# Nanobody variants against an SmtB homolog

The target is the transcriptional repressor SmtB homolog from Bacillota.

Target sequence: MSSELTPADDEVYYLSEFFKVFADSTRIKILFVLREGEKCVNDIAAGLEMSQSSISHQLRVLKQNRLVKFRRDGKTIYYSLADDHVVNILCQGLEHIEE

Starting nanobody, numbered sequentially along the chain rather than by an antibody scheme: AVQLQASGGGFVQPGGSLRLSCAASGFTRKSYEMGWFRQAPGKEREFVSSINVLVNTTNYADSVKGRFTISRDNSKNTVYLQMNSLRAEDTATYYCAKKDLRSRSPEYDYWGQGTQVTVSS

Co-folded model of the target and the binder:
């Protein structure tokens, strides 16, 4: 019973690294912005009143950790949340801290 | 209970300006989004603008971008819609609404009563 509920050491490590990506206020803000729909770097940066280079850097981290995905449309790259799991984590986190 | 009171509508000439207000009460959390919607007779309600209070970002429908500005007063629980360069097609009943960002639902949960905006010569 209990051993079947405990992830393997590799899985625990990857889960830990996954949650570390959420431990940054700028990345959390980007994720909430993208919950509203897909956006390019310029629109995210304008909305959060931050530089495009800072937002691009954070989007690279989020993409590397599969929290966001992108599509290309001509010269513009549009980012969106990778899947519904990201939304669920954000919502559960907000609910928890408001307990 | 959550209450939203929209006000500031009226009659204005084309090219004129109006400022709508949405006073909110009955909640204390910052995990919400406020939106402005409008509905002309015989048409479906359409999105106009929103402000995400959690991350302080704004969005606008293409039809109003550059003419309308949404804002909020940090000291009051009030959201504003500054409407400039008004056109006849902006004539509608304007509604404010609130969305709880803790919910996975994309829908607005609470709706205020509308305020009439009429743009006419």
């Amino acid at each position: 019973m209990s051993s079947e509920l405990t992830p393997a050491d590799d899985e625990v490590y990857y889960l830990s690294e996954f949650f570390k990506v959420f431990a940054d206020s700028t990345r959390i803000k980007i994720l909430f912005v993208l919950r509203e729909g897909e956006k390019c770097v310029n629109d995210i940066a304008a909305g959060l009143e931050m530089s495009q280079s800072s937002i691009s850097h954070q989007l690279r981290v989020l993409k590397q950790n599969r929290l966001v995905k992108f599509r290309r449309d001509g010269k513009t790259i549009y980012y969106s949340l990778a899947d519904d799991h990201v939304v669920n984590i954000l919502c559960q986190g907000l609910e928890h801290i408001e307990e | 209970a959550v209450q939203l009171q929209a006000s500031g509508g009226g009659f204005v000439q084309p090219g004129g300006s109006l400022r709508l207000s949405c006073a909110a009460s009955g909640f204390t959390r910052k995990s919400y989004e406020m939106g402005w919607f409008r509905q002309a007779p015989g048409k479906e309600r359409e999105f106009v603008s929103s402000i995400n209070v959690l991350v302080n970002t704004t969005n606008y429908a293409d039809s109003v971008k550059g003419r309308f500005t949404i804002s909020r007063d940090n000291s009051k629980n009030t959201v504003y819609l500054q409407m400039n360069s008004l056109r006849a097609e902006d004539t509608a009943t304007y509604y404010c609404a609130k969305k709880d960002l803790r919910s996975r639902s994309p829908e607005y949960d609470y709706w205020g009563q509308g305020t009439q905006v009429t743009v006419s010569s």

All structures and outcomes here come from computational predictions assessed at the binding interface, not from measurements.

1. What happens if the nanobody takes Val55Tyr and Arg104Gln together? Val55, in CDR2, rests against target Lys29, while Arg104, in CDR3, hydrogen bonds to target Asn88 and touches both Asn88 and Cys91. The pair is predicted to diminish binding sharply, so the starting design remains the current lead. The mutant has no reliable placement on the target. A bulky ring at 55 or a shorter, uncharged side chain at 104 could be responsible.

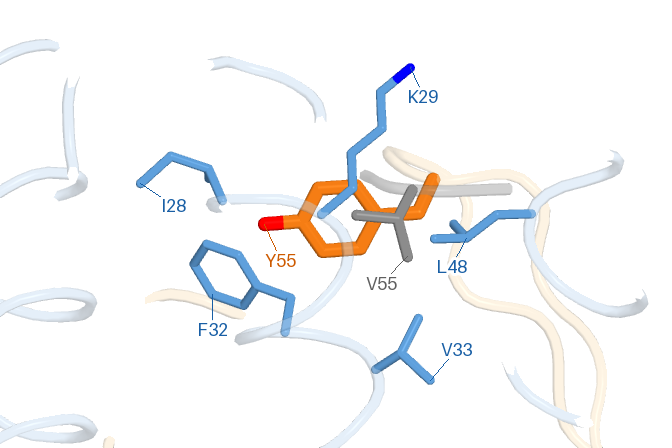
Val55Tyr laid onto the earlier design's pose, with the old side chain gray, the new one orange, and target Ile28, Lys29, Phe32, Val33 and Leu48 blue. In every panel, a dashed line is a polar contact in that particular model; only those that persist from model to model count as bonds in the text.

2. How does Val55Trp fare alone, putting an indole where valine meets target Lys29? The predicted effect is strongly negative. No dependable arrangement of the complex emerges, so the tryptophan's contacts are unknown. Both mutants with an aromatic residue here fare badly, which suggests that the space suits a compact side chain.

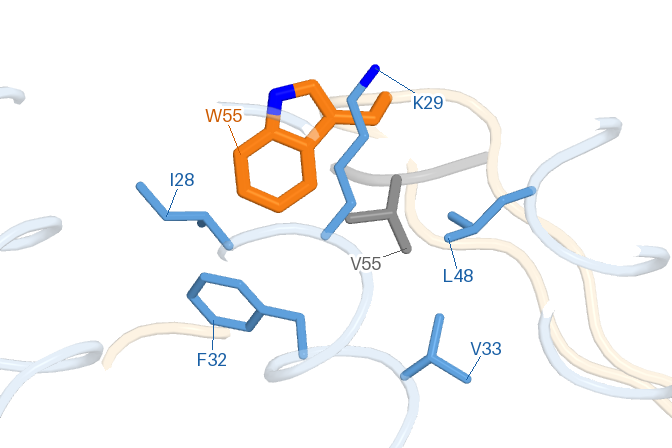
Val55Trp with target Ile28, Lys29, Phe32, Val33 and Leu48.

3. Next door in CDR2, Leu54 lies against target Phe32 and Leu94. What does Leu54Arg do? The modelled interface deteriorates severely, and the nanobody's position becomes uncertain. Leucine is a natural partner for two nonpolar residues, whereas arginine probably brings a charge that is costly to bury between them.

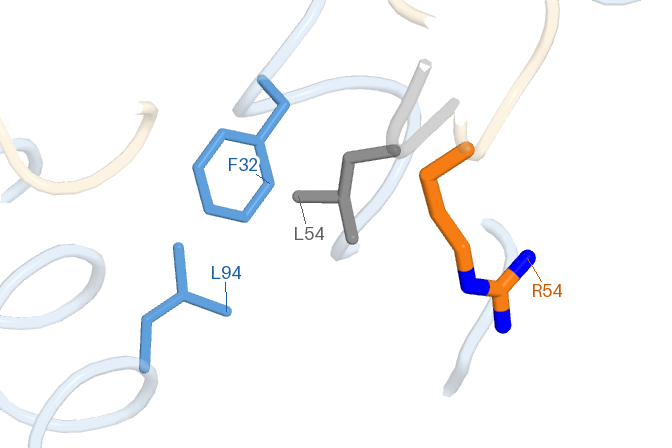
Leu54Arg laid onto the earlier design's pose, beside target Phe32 and Leu94.

4. What follows from shortening two side chains with Thr57Ser and Arg102Gly? Thr57, in CDR2, touches target Gly47 and Leu48. Arg102, in CDR3, lies along target Leu94, Glu95 and Glu98, forming a salt bridge with the last. This mutant is predicted to diminish binding, and it cannot be placed with confidence. Removing a whole arginine is chemically more drastic than removing a methyl group, but this pair alone cannot apportion the loss.

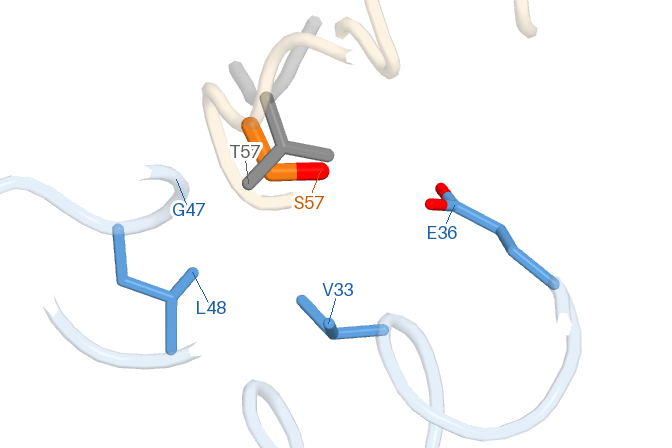
Thr57Ser with target Val33, Glu36, Gly47 and Leu48.

5. Leu101, in CDR3, hydrogen bonds to target Arg35 through its backbone. Does changing the side chain, with Leu101Tyr, matter? It does, and the predicted effect is negative. There is no trustworthy bound structure to explain why, though the larger ring may fit poorly in the loop shape that presents the backbone to Arg35.

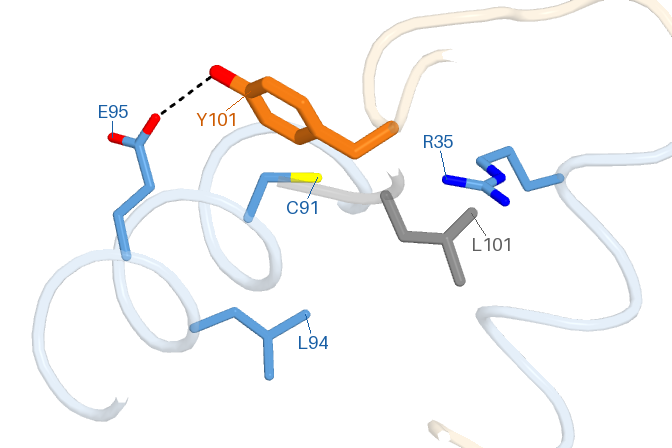
Leu101Tyr with target Arg35, Cys91, Leu94 and Glu95.

6. In CDR1, Ser31 touches target Leu94 and hydrogen bonds to target Glu98. What should we expect from Ser31Met? The edit is predicted to diminish binding greatly. The complex is too uncertain to show new contacts, but methionine is longer and cannot donate serine's hydrogen bond, and either difference could matter.

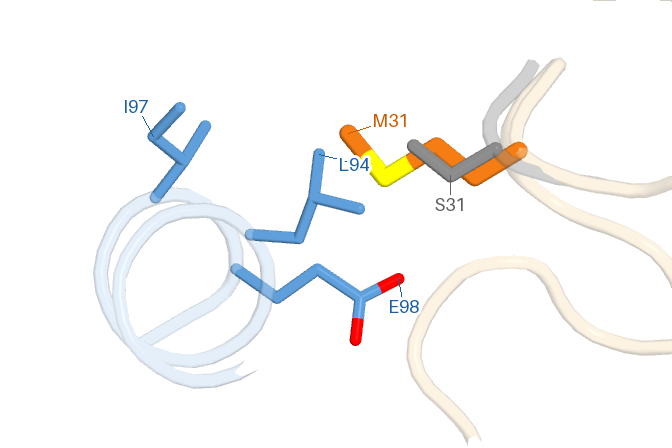
Ser31Met with target Leu94, Ile97 and Glu98.

7. Also in CDR1, Glu33 sits close to target Glu36, which carries the same charge. What comes of Glu33Val? The modelled interface improves, and this mutant becomes the current lead. Val33 now rests against Glu36. Elsewhere, binder Asn52 gains a hydrogen bond to the backbone of target Phe32, and binder Leu101 settles against target Phe32 and Arg35. Relief of the repulsion between two carboxylates probably lets the neighbouring loops sit more snugly.

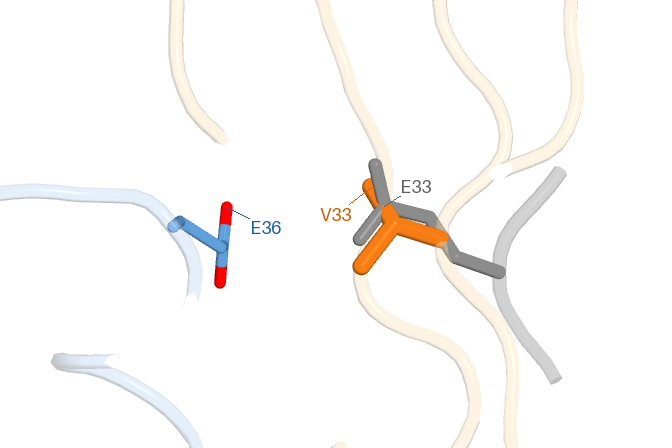
Glu33Val beside target Glu36.

8. With Val33 carried forward, how does Ser31Val perform where serine contacts target Leu94 and bonds to Glu98? The predicted effect is large and negative, with no convincing placement of the nanobody. Valine is shorter than methionine but also lacks a hydroxyl, so the missing polar link to Glu98 is a plausible common cause. Its branching may add crowding.

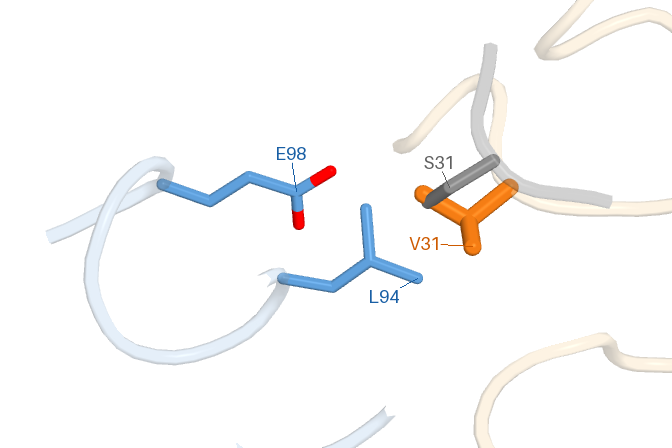
Ser31Val with target Leu94 and Glu98.

9. What if Val55Tyr is paired with Leu101Lys? In the current lead, Val55 meets target Lys29, while Leu101 touches target Phe32 and Arg35 and keeps its backbone bond to Arg35. The modelled interface deteriorates badly, leaving no reliable contacts to inspect. Tyrosine may again be too large, and lysine would bring a positive charge near Arg35, but their shares cannot be separated.

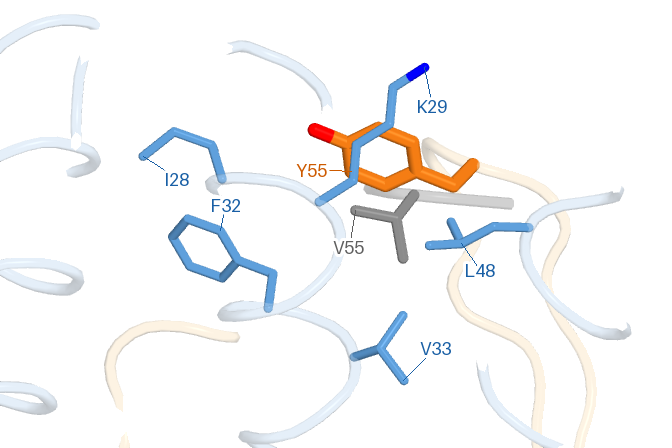
Val55Tyr laid onto the earlier design's pose, among target Ile28, Lys29, Phe32, Val33 and Leu48.

10. What does Arg102Gly do by itself, given that the arginine lies along target Leu94 and Glu95 and pairs with Glu98? It is predicted to diminish binding. Gly102 only grazes target Cys91 and Leu94. Binder Arg29 trades its hydrogen bond to the Glu98 backbone for a salt bridge with that residue, and binder Lys99 gains a bond to the backbone of target Glu36. However, binder Leu101 leaves target Phe32, and binder Ser105 loses its backbone bond to target Arg35. The arginine seems both to hold the target helix and to steady CDR3.

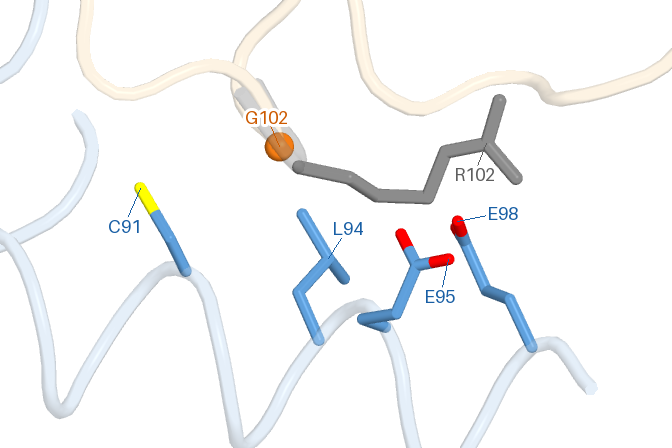
Arg102Gly with target Cys91, Leu94, Glu95 and Glu98.

11. Asn52, in CDR2, hydrogen bonds to the backbone of target Phe32 and to target Glu36, which it also lies against. How is another small polar residue received, in Asn52Thr? The predicted effect is severely negative, and the bound arrangement is unresolved. Asparagine's amide can serve two partners, and threonine's hydroxyl, closer to the backbone, probably cannot reach both.

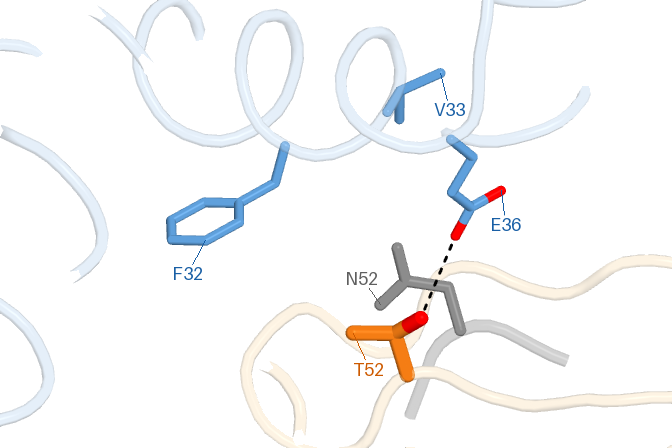
Asn52Thr with target Phe32, Val33 and Glu36.

12. What about the neighbouring CDR3 edits Leu101Asp and Arg102Lys? The leucine contacts target Phe32 and Arg35, and the arginine spans target Leu94, Glu95 and its salt bridge partner Glu98. Together the edits are predicted to diminish binding steeply, and no clear docking emerges. Although both new charges look complementary to the target, aspartate gives up nonpolar surface near Phe32, and lysine lacks arginine's broad hydrogen bonding group. Either could account for the result.

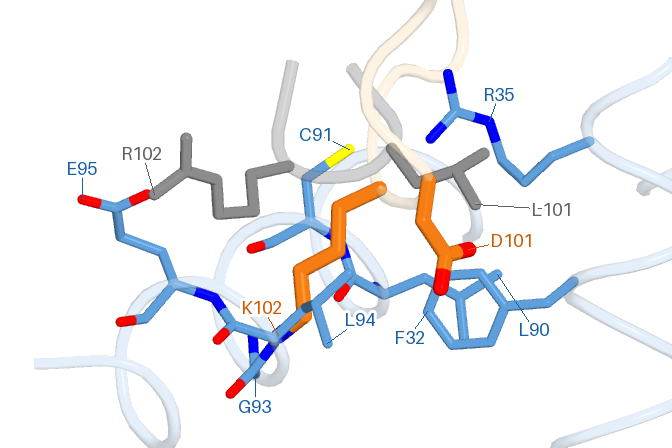
Leu101Asp and Arg102Lys laid onto the earlier design's pose, with target residues including Phe32, Arg35, Cys91, Leu94 and Glu95.

13. Arg29, in CDR1, touches target Glu98 and hydrogen bonds to its backbone, while Thr57 rests on target Gly47 and Leu48. Where do Arg29Glu and Thr57Ser take us? They are predicted to boost binding greatly, and both join Val33 in the current lead. Glu29 hardly reaches Glu98, whereas Ser57 keeps threonine's contacts and adds a hydrogen bond to the Gly47 backbone. Binder Thr58 also bonds to Gly47, backbone to backbone, binder Val55 reaches target Leu48, and framework Lys65 forms a salt bridge with target Asp43. The gains cluster around CDR2, suggesting that the smaller serine permits a closer approach, but neither edit is tested alone, so the credit belongs to the pair.

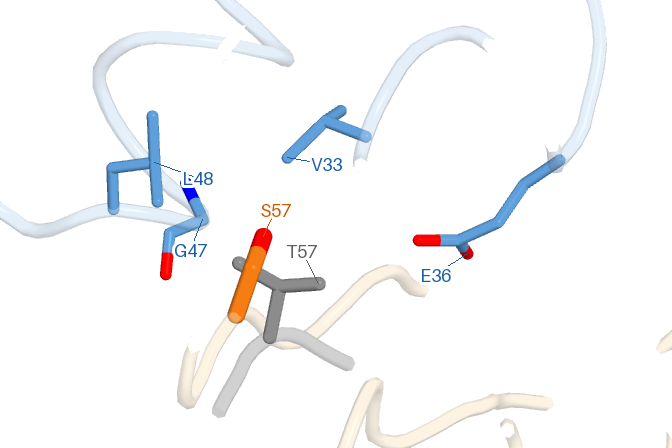
Thr57Ser with target Val33, Glu36, Gly47 and Leu48.

14. Ser31 still touches target Leu94 and bonds to Glu98. What is the effect of Ser31Thr, which keeps a hydroxyl and adds a methyl group? The modelled interface deteriorates sharply. Thr31 touches both residues but makes no hydrogen bond to Glu98. Target Arg35 also loses its packing with binder Leu101 and its bond to the backbone of binder Ser105. The methyl may turn the hydroxyl away and shift the nanobody enough to disturb CDR3.

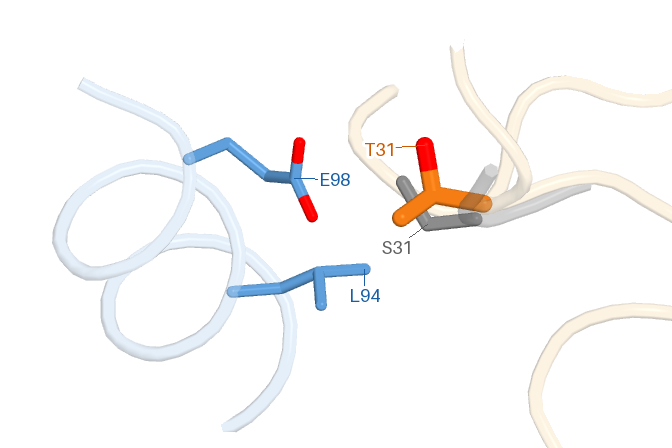
Ser31Thr with target Leu94 and Glu98.

15. How do Lys30Phe and Ser105Gly play out? Lys30, in CDR1, has no consistent partner on the target, and Ser105, in CDR3, bonds to target Arg35 through its backbone. The predicted effect is strongly negative, and the mutant's placement is too doubtful for contacts to explain it. Glycine might loosen CDR3, or phenylalanine might reshape CDR1 beside Ser31.

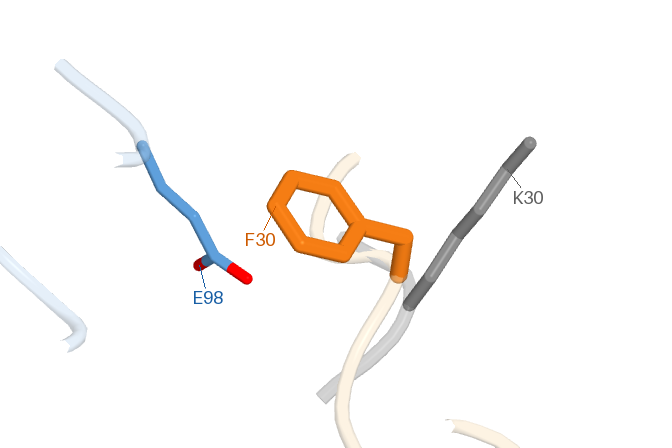
Lys30Phe laid onto the earlier design's pose, with target Glu98.

16. What happens when Ser31Arg puts a long, positive side chain where serine meets target Leu94 and bonds to Glu98? The edit is predicted to diminish binding, though less severely than threonine. Arg31 keeps the Leu94 contact and forms a salt bridge with Glu98. Meanwhile, binder Leu101 and Ser105 lose their backbone bonds to target Arg35, and binder Arg104 no longer lies against target Asn88. A polar link to Glu98 may soften the loss, while making room for arginine appears to displace CDR3.

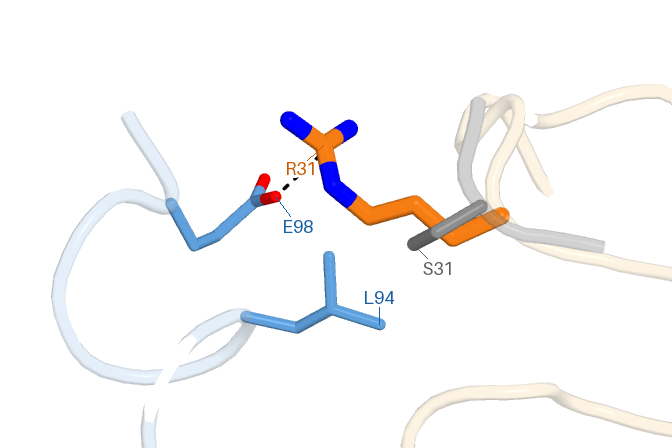
Ser31Arg with target Leu94 and Glu98.

17. In the current lead, Arg104 touches target Val87, Asn88 and Cys91 and hydrogen bonds to Asn88. What does Arg104Pro bring? The predicted effect is positive, and the edit is carried forward. Pro104 retains only the contact with Cys91, so the contacts do not explain the gain. One possibility is that proline's ring restricts CDR3 to a shape that suits the target.

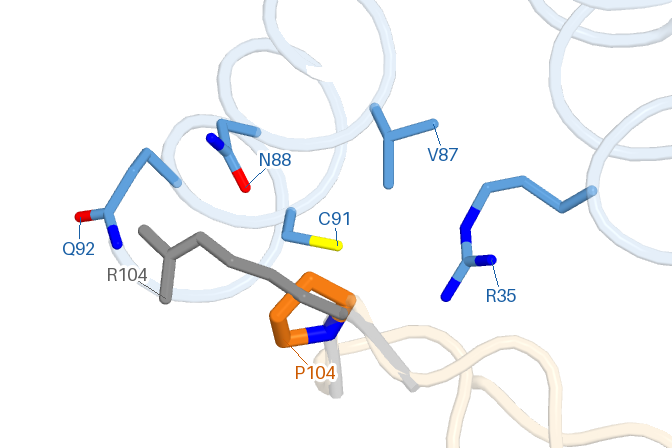
Arg104Pro with target Arg35, Val87, Asn88, Cys91 and Gln92.

The best design overall combines Arg29Glu, Glu33Val, Thr57Ser and Arg104Pro. Its interface is modelled with confidence, and together the edits are predicted to boost binding greatly over the start.

Final sequence: AVQLQASGGGFVQPGGSLRLSCAASGFTEKSYVMGWFRQAPGKEREFVSSINVLVNSTNYADSVKGRFTISRDNSKNTVYLQMNSLRAEDTATYYCAKKDLRSPSPEYDYWGQGTQVTVSS

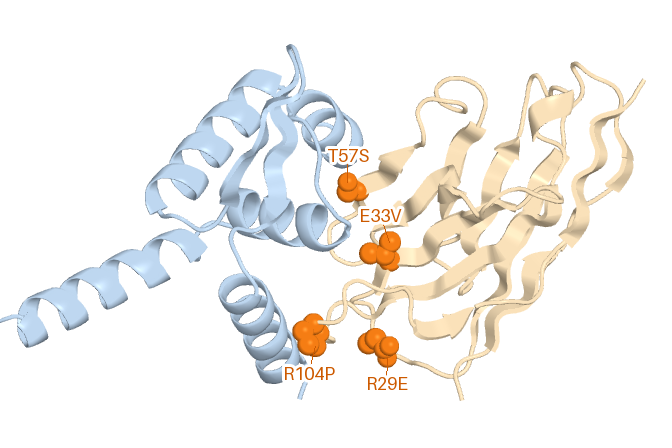
The whole final complex, with the target pale blue, the nanobody pale orange and the side chains that differ from the start as orange spheres.

What, then, does this target want from a binder? Around target Glu36, the predictions favor uncharged partners: valine at binder position 33, with Ser50 and Asn52 supplying hydrogen bonds. In CDR2 they also favor aliphatic side chains, with Leu54 against target Phe32 and Leu94, and compact Val55 against target Lys29 and Leu48. Ser57, favored in combination with Glu29, joins the Thr58 backbone in bonding to target Gly47, while framework Lys65 pairs with target Asp43.

Along the target helix bearing Leu94 and Glu98, the predictions favor a small hydrogen bond donor, serine, at binder position 31 and a salt-bridging arginine at 102. The rest of CDR3 does best with Leu101 against target Arg35, the Ser103 backbone bonded to that same arginine, and Pro104 against target Cys91.

In the binder, the predictions argue against an acid at 33, arginine at 54, large aromatics at 55, threonine at 52, tyrosine at 101 and glycine at 102. Charged residues at 101 are also suspect, though they appear only in paired edits. At 31, every replacement tried is predicted to diminish binding, even one that adds just a methyl group.